The target is a DUF3850 domain-containing protein from Alphaproteobacteria.

Target sequence: MAREHDLKCWDVYWDAISNGEKTFEVRRDDRGFQKGDTLILKRWDRERNNFTRTISDNRPYELRRRIKYVLTGGQFGIEPGYVVLGLGR

Starting minibinder: SPENDTPEEKAEKEKLIAEIKKNMPKMSPADLEEALFQVLVYEDELRKIFKATKGNKKLLKIVLSKVIVSKAKGLSVKKLQFLLEQVQQ

Backbone model:
Amino acid sequence: MAREHDLKCWDVYWDAISNGEKTFEVRRDDRGFQKGDTLILKRWDRERNNFTRTISDNRPYELRRRIKYVLTGGQFGIEPGYVVLGLGR
Amino acid sequence: SPENDTPEEKAEKEKLIAEIKKNMPKMSPADLEEALFQVLVYEDELRKIFKATKGNKKLLKIVLSKVIVSKAKGLSVKKLQFLLEQVQQ
Repeated sequence: MAREHDLKCWDVYWDAISNGEKTFEVRRDDRGFQKGDTLILKRWDRERNNFTRTISDNRPYELRRRIKYVLTGGQFGIEPGYVVLGLGR
Repeated sequence: SPENDTPEEKAEKEKLIAEIKKNMPKMSPADLEEALFQVLVYEDELRKIFKATKGNKKLLKIVLSKVIVSKAKGLSVKKLQFLLEQVQQ
């Protein structure tokens, strides 16, 4: 069964994903990320140490991205226990 | 840049903008705010729009919709596709 994963995403990376420049995430695999799962990336303002939130209803700005590919760490200089998640819509 | 668009790119952008406009009447002010943030990535402009509309939700929806269309005219095809997906949710 496909799962949804809520994740903080630093503003510079969130913005790059939003504009299409960045199509991946590197994460510690602490929850078993799988192809077909959805990431809910919540924009994190590092300077304010808080989420960037809507004015309308004070909820975090979100991007939804589907995991299209999982590269398991322990190879290519990527630390064991990490994954590279290829993202799509 | 728009001046470097091929005829095919111009036509595709016009099609995408028309589809985005069709979806906006059904969107809440919060949905419009979130879509605009993905286009602008600037809190200050959003705060100015909210201040100028003074809690009038009908006016807020009109203004947010017009600003989204205005900014969409400057977006790449790829970014317009992302915006369209956002407004269709």

Every structure and change in binding described here is computed, not measured.

Does binding survive mutating the binder's proline 29 to valine, glutamate 43 to glutamine and glutamine 81 to aspartate?

Prediction: Yes, and it improves greatly. Glu43 only grazes target Arg48 and Thr52, whereas Gln43 hydrogen bonds to the target's Arg53 backbone and Tyr61, also resting against that tyrosine. An amide can donate hydrogen bonds where a carboxylate cannot, which may explain the gain, though no mutation is tested alone. Positions 29 and 81 add no contacts. This variant becomes the parent sequence.

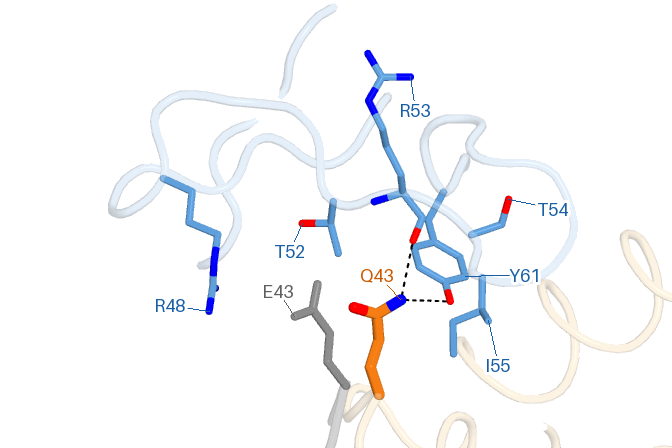
Glutamate 43 to glutamine, with the old side chain gray, the new one orange, and target residues, including Arg53 and Tyr61, blue. Dashes in these pictures mark polar contacts in a single prediction; the discussion ignores those that don't recur across predictions.

Is mutating glutamate 33 to lysine, glutamate 34 to serine and phenylalanine 82 to methionine harmful or helpful to the complex?

Prediction: Very harmful, leaving no reliable bound structure. In the parent, Glu33 hydrogen bonds to the backbone of target Ile55 and Ser56. Lysine cannot accept such bonds, a plausible cause, although the binder's Glu34 and Phe82 also had contacts to lose.

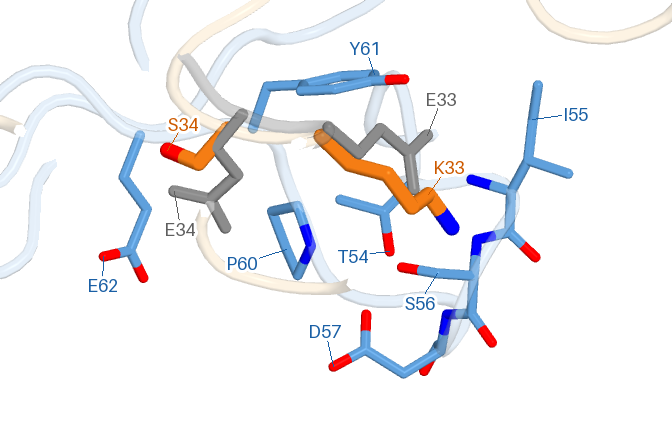
Glutamate 33 to lysine and glutamate 34 to serine, overlaid on the parent pose by target Thr54, Ile55 and Ser56.

Does mutating valine 29 to proline, alanine 30 to isoleucine, glutamine 43 to glutamate and phenylalanine 82 to leucine strengthen the binder's hold?

Prediction: No, binding gets weaker. Glu43 gives up the hydrogen bonds to target Arg53 and Tyr61, forming a salt bridge with target Arg48 but approaching the target's negative Asp45. Leu82 meets target Asn19 instead of Arg65 and Arg89. New packing by Ile30 against target Ser56 and Asp57 apparently fails to compensate.

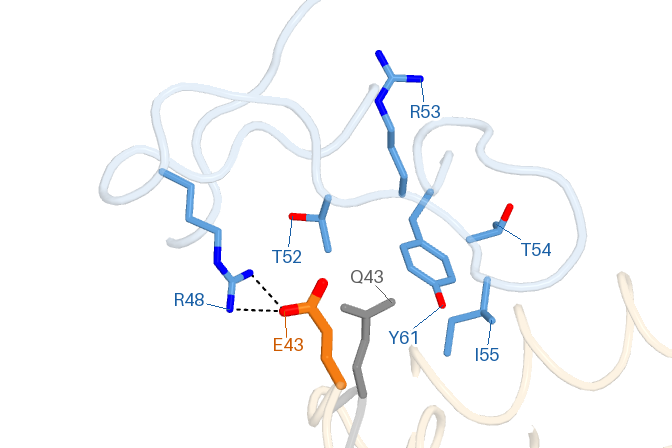
Glutamine 43 to glutamate, near target Arg48, Arg53 and Tyr61.

Does binding stay intact on mutating phenylalanine 37 to isoleucine, glutamine 38 to aspartate, lysine 79 to glutamate and phenylalanine 82 to glutamate?

Prediction: No, it weakens sharply, and the binder's placement becomes uncertain. The parent's Phe37 lies against target Trp14, Arg43 and Tyr61, which isoleucine may cover poorly. The new acids also replace residues touching target Leu63, Asn19 and Arg65, and burying their charges could be costly.

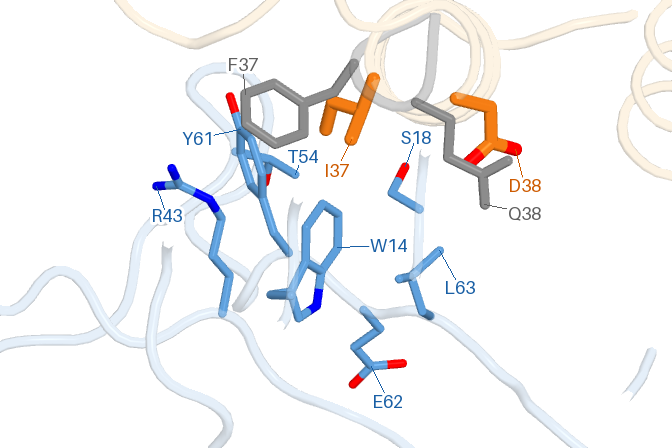
Phenylalanine 37 to isoleucine and glutamine 38 to aspartate, near target Trp14, Tyr61 and Leu63.

Is mutating glutamate 33 to histidine, glutamate 34 to aspartate and phenylalanine 37 to tyrosine harmful or helpful?

Prediction: Strongly harmful, with no dependable model of the complex. Histidine probably cannot reproduce Glu33's hydrogen bonds to the target loop, and tyrosine's hydroxyl may fit badly among target Trp14, Arg43 and Tyr61.

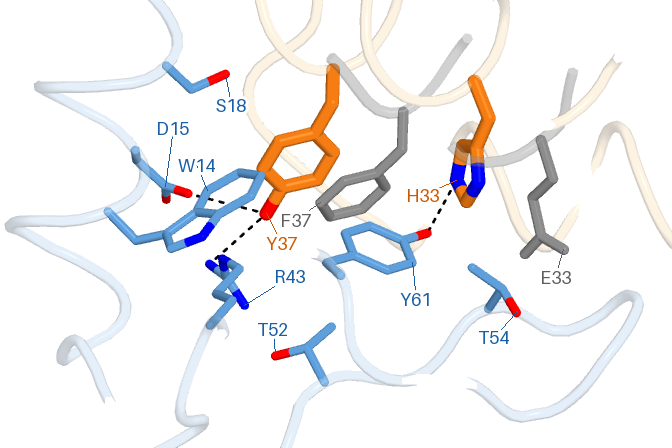
Glutamate 33 to histidine and phenylalanine 37 to tyrosine, near target Trp14, Arg43 and Tyr61.

Does mutating valine 29 to histidine, glutamate 33 to threonine and phenylalanine 82 to glutamine tighten the grip on the target?

Prediction: No, binding gets much weaker, and no clear docking emerges. Threonine is likely too short to reach the target backbone as Glu33 does, while Gln82 removes the ring that lay against target Arg65 and Arg89. Val29 had little contact to lose.

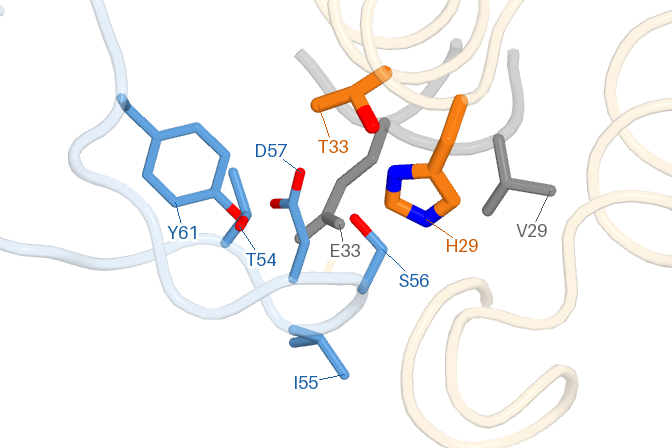
Glutamate 33 to threonine and valine 29 to histidine, overlaid on the parent pose by target Ile55 and Ser56.

Does binding survive mutating alanine 30 to valine, glutamine 43 to histidine and glutamate 85 to isoleucine?

Prediction: No, it falls steeply, and the new contacts cannot be trusted. Isoleucine cannot keep Glu85's salt bridge with target Arg89. Histidine can form hydrogen bonds, but its rigid ring may miss the geometry Gln43 achieves with target Arg53 and Tyr61.

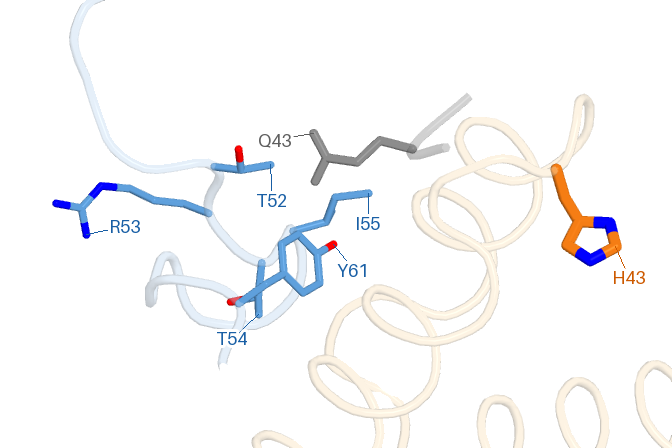
Glutamine 43 to histidine, overlaid on the parent pose by target Arg53 and Tyr61.

Is the complex harmed or helped by mutating glutamate 33 to arginine, phenylalanine 50 to tyrosine, glutamate 85 to aspartate and glutamine 86 to isoleucine?

Prediction: Badly harmed, with no settled binding mode. Arg33 puts a hydrogen bond donor where the target backbone seems to need an acceptor. Tyr50 adds polarity to a ring that rested on target Ile55 and Ser56, and Asp85 shortens the reach toward target Arg89.

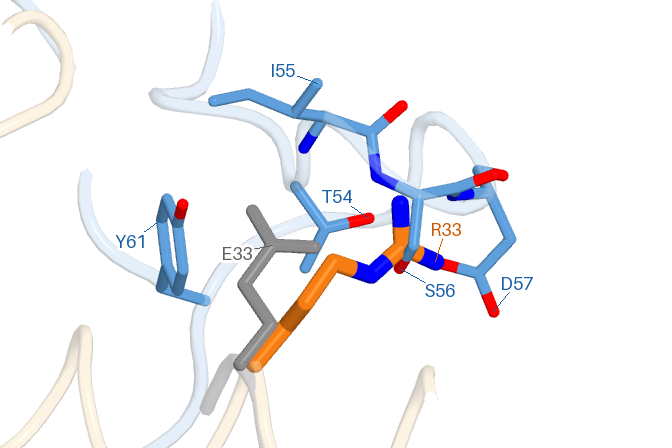
Glutamate 33 to arginine, overlaid on the parent pose by target Ile55, Ser56 and Tyr61.

Does mutating glutamate 33 to proline, phenylalanine 50 to alanine and phenylalanine 82 to serine strengthen the binder's hold?

Prediction: No, binding gets far weaker, and the binder cannot be placed reliably. The parent engages target Ile55 and Ser56 through both Glu33 and Phe50, so losing the carboxylate and the ring together probably releases that loop. Proline may also distort the binder's second helix.

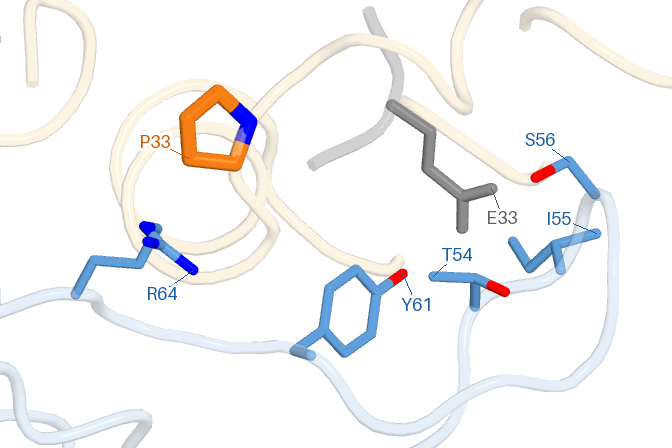
Glutamate 33 to proline, overlaid on the parent pose by target Thr54, Ile55 and Ser56.

Does binding stay intact on mutating glutamate 34 to valine, phenylalanine 37 to arginine, tyrosine 42 to proline and glutamine 86 to phenylalanine?

Prediction: Yes, and it improves greatly. Val34 sits against target Trp14 and Tyr61, where Glu34 met target Thr54. Arg37 keeps phenylalanine's contacts with target Trp14, Arg43 and Tyr61 and adds a salt bridge to target Asp15, despite that nearby arginine's like charge. Phe86 reaches target Leu63, whereas Gln86 had no lasting contact. Position 42, in a binder loop, stays off the target.

Added nonpolar packing and the charge pair plausibly outweigh Glu33's lost contact with target Tyr61, though their shares cannot be separated. This variant becomes the parent sequence.

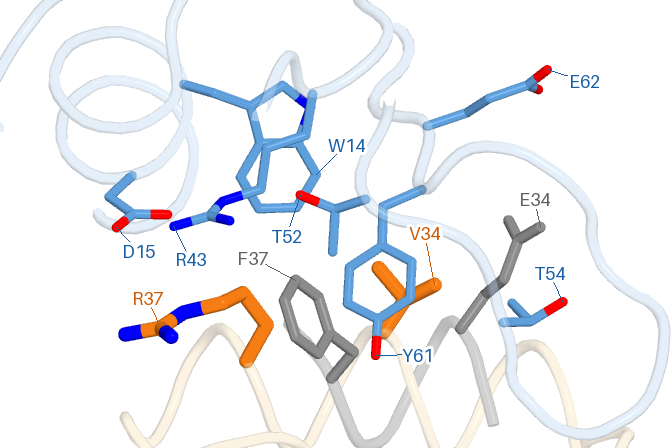
Phenylalanine 37 to arginine and glutamate 34 to valine, near target Trp14, Asp15, Arg43 and Tyr61.

Is mutating valine 34 to serine, arginine 37 to threonine, glutamine 38 to methionine and glutamine 43 to serine harmful or helpful?

Prediction: Very harmful, with no convincing complex. Small polar residues at 34 and 37 probably leave target Trp14 and Tyr61 poorly covered, and threonine cannot form the salt bridge to target Asp15. Ser43 may fall short of glutamine's hydrogen bonding partners.

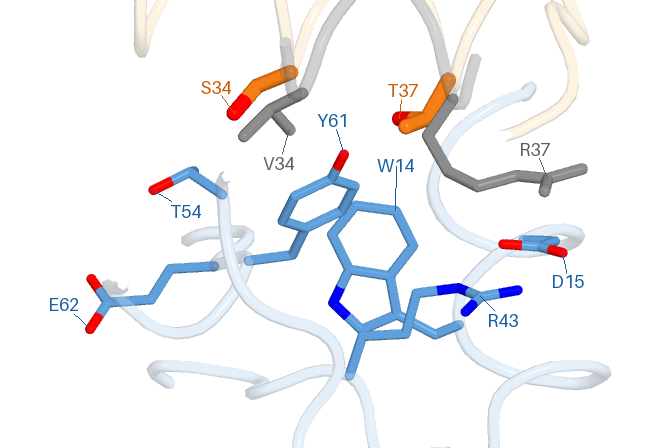
Arginine 37 to threonine and valine 34 to serine, near target Trp14, Asp15 and Tyr61.

Does mutating arginine 37 to tyrosine, glutamine 38 to histidine, leucine 46 to tryptophan and arginine 47 to tryptophan tighten the grip on the target?

Prediction: No, binding gets much weaker, and the interface is unresolved. Tyr37 has no charge to pair with target Asp15. The bulky tryptophans may crowd target Ile55, which the parent's Arg47 leans on and its Leu46 just brushes.

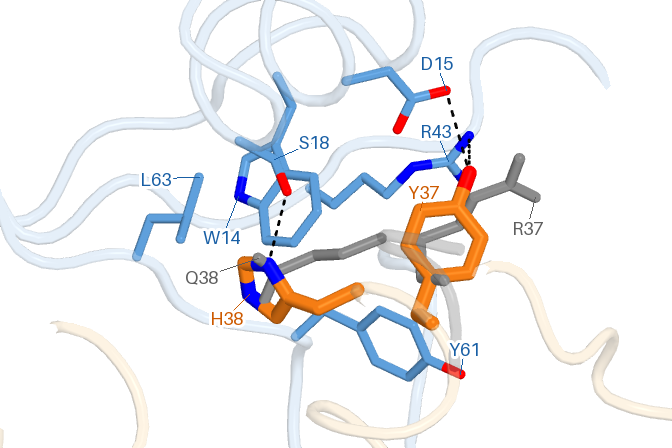
Arginine 37 to tyrosine and glutamine 38 to histidine, near target Trp14, Asp15 and Ser18.

Does binding survive mutating arginine 37 to proline, lysine 79 to alanine, aspartate 81 to tyrosine and phenylalanine 82 to aspartate?

Prediction: No, it weakens. Pro37 still touches target Trp14 and Tyr61, but the salt bridges from Arg37 to target Asp15 and from Lys79 to target Glu21 disappear. Asp82 takes over Asp81's pairing with target Arg89 while giving up phenylalanine's packing against target Asn19, Gly20 and Arg65. These losses likely add up.

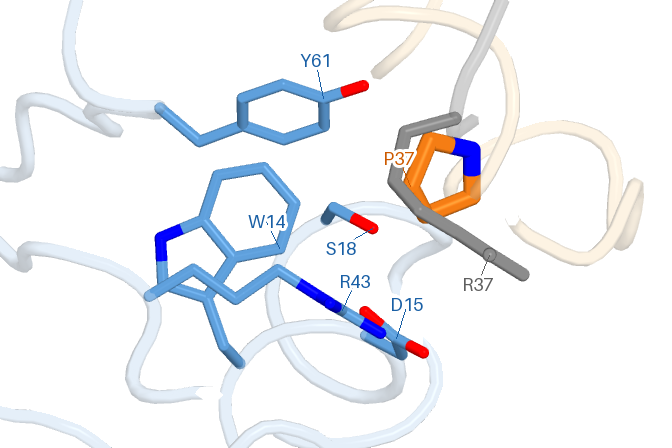
Arginine 37 to proline, near target Trp14, Asp15 and Tyr61.

Is the complex harmed or helped by mutating valine 34 to phenylalanine, arginine 37 to tryptophan, arginine 47 to tyrosine and glutamate 85 to aspartate?

Prediction: Severely harmed, with no trustworthy bound arrangement. The parent's Val34 and Arg37 sit a helical turn apart and share target Trp14 and Tyr61, so large rings at both may not fit. The charge partner for target Asp15 is also gone.

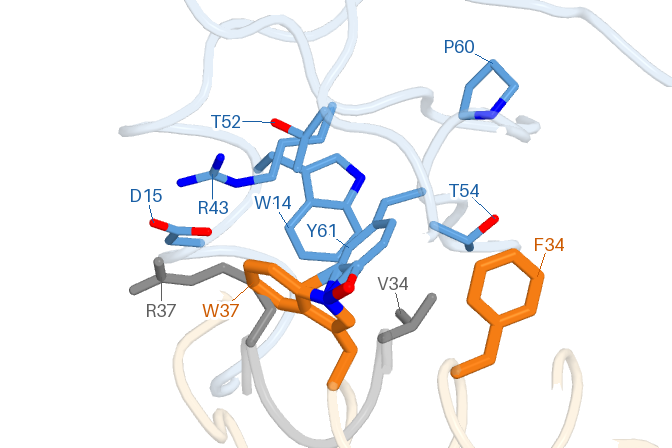
Arginine 37 to tryptophan and valine 34 to phenylalanine, near target Trp14, Asp15 and Tyr61.

Does mutating glutamine 43 to leucine, glutamate 85 to tyrosine and phenylalanine 86 to leucine strengthen the binder's hold?

Prediction: No, binding gets far weaker, and the binder's position is in doubt. Leucine resembles Gln43 in size, but its side chain cannot hydrogen bond to target Arg53 or Tyr61. The other mutations may disturb packing against target Arg89 and Leu63.

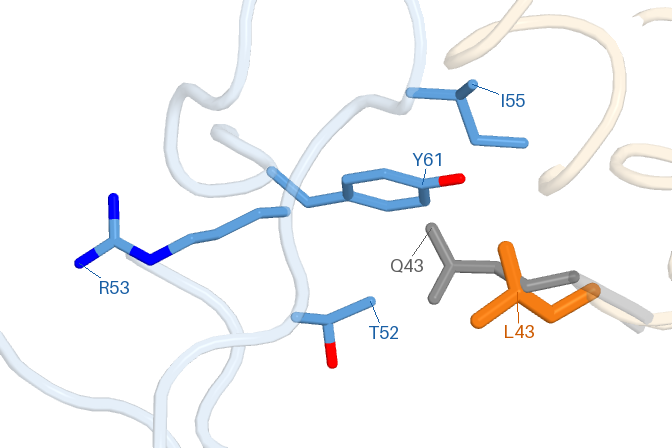
Glutamine 43 to leucine, near target Arg53 and Tyr61.

Does binding stay intact on mutating valine 29 to proline, arginine 37 to phenylalanine, leucine 46 to isoleucine and serine 65 to methionine?

Prediction: No, it weakens. Phe37 keeps the packing against target Trp14, Arg43 and Tyr61 but lacks the bridge to target Asp15, suggesting that the charge matters. However, Pro29 also loosens contact with target Ser56, and Glu33 loses its hydrogen bonds to that residue. Ile46 gains contact with target Ile55, while Met65 stays outside the interface.

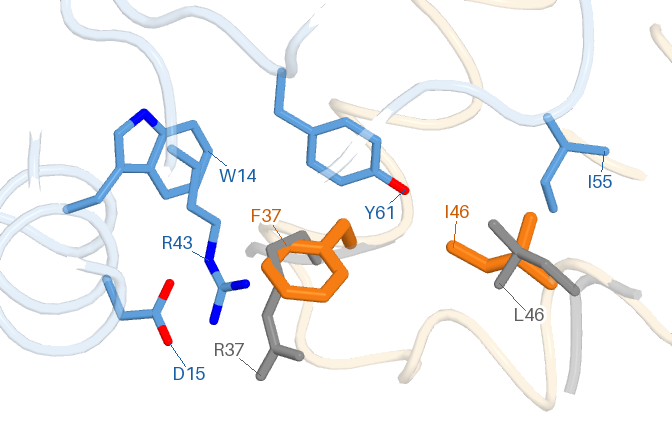
Arginine 37 to phenylalanine and leucine 46 to isoleucine, near target Trp14, Asp15 and Ile55.

The best design overall, predicted to bind far better than the start, carries forward Val29, Val34, Arg37, Pro42, Gln43, Asp81 and Phe86.

Final sequence: SPENDTPEEKAEKEKLIAEIKKNMPKMSVADLEVALRQVLVPQDELRKIFKATKGNKKLLKIVLSKVIVSKAKGLSVKKLDFLLEFVQQ

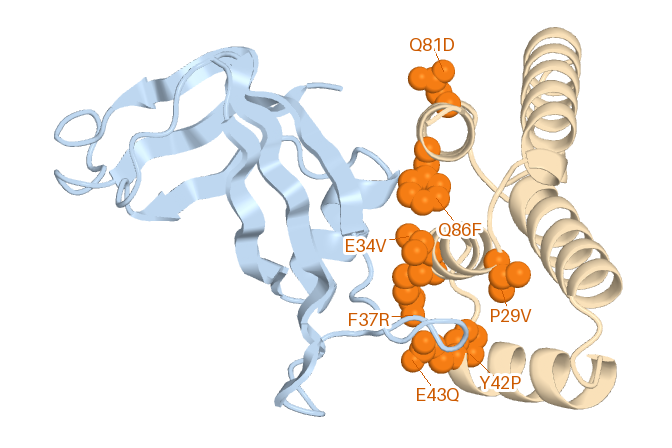
The whole final complex, with the target pale blue, the binder pale orange, and side chains that differ from the start as orange spheres.

The predictions favor a binder that holds the target loop from Arg53 to Ser56 through hydrogen bonds, using glutamate at 33 and glutamine's neutral amide at 43, with Arg47 and Phe50 packed alongside. Over target Trp14 and Tyr61, they favor a compact nonpolar residue at 34 and arginine at 37, which both packs and reaches target Asp15. On the binder's fifth helix, the preferred design uses aromatic rings at 82 and 86 against target Arg65 and Leu63 respectively, a positive charge at 79 for target Glu21, and acids at 81 and 85 beside target Arg89.

The predictions disfavor replacing Glu33 or Gln43, putting polar residues at 82, or loading 34, 46 and 47 with large rings. Because every variant combines several mutations, these preferences for single positions remain inferences.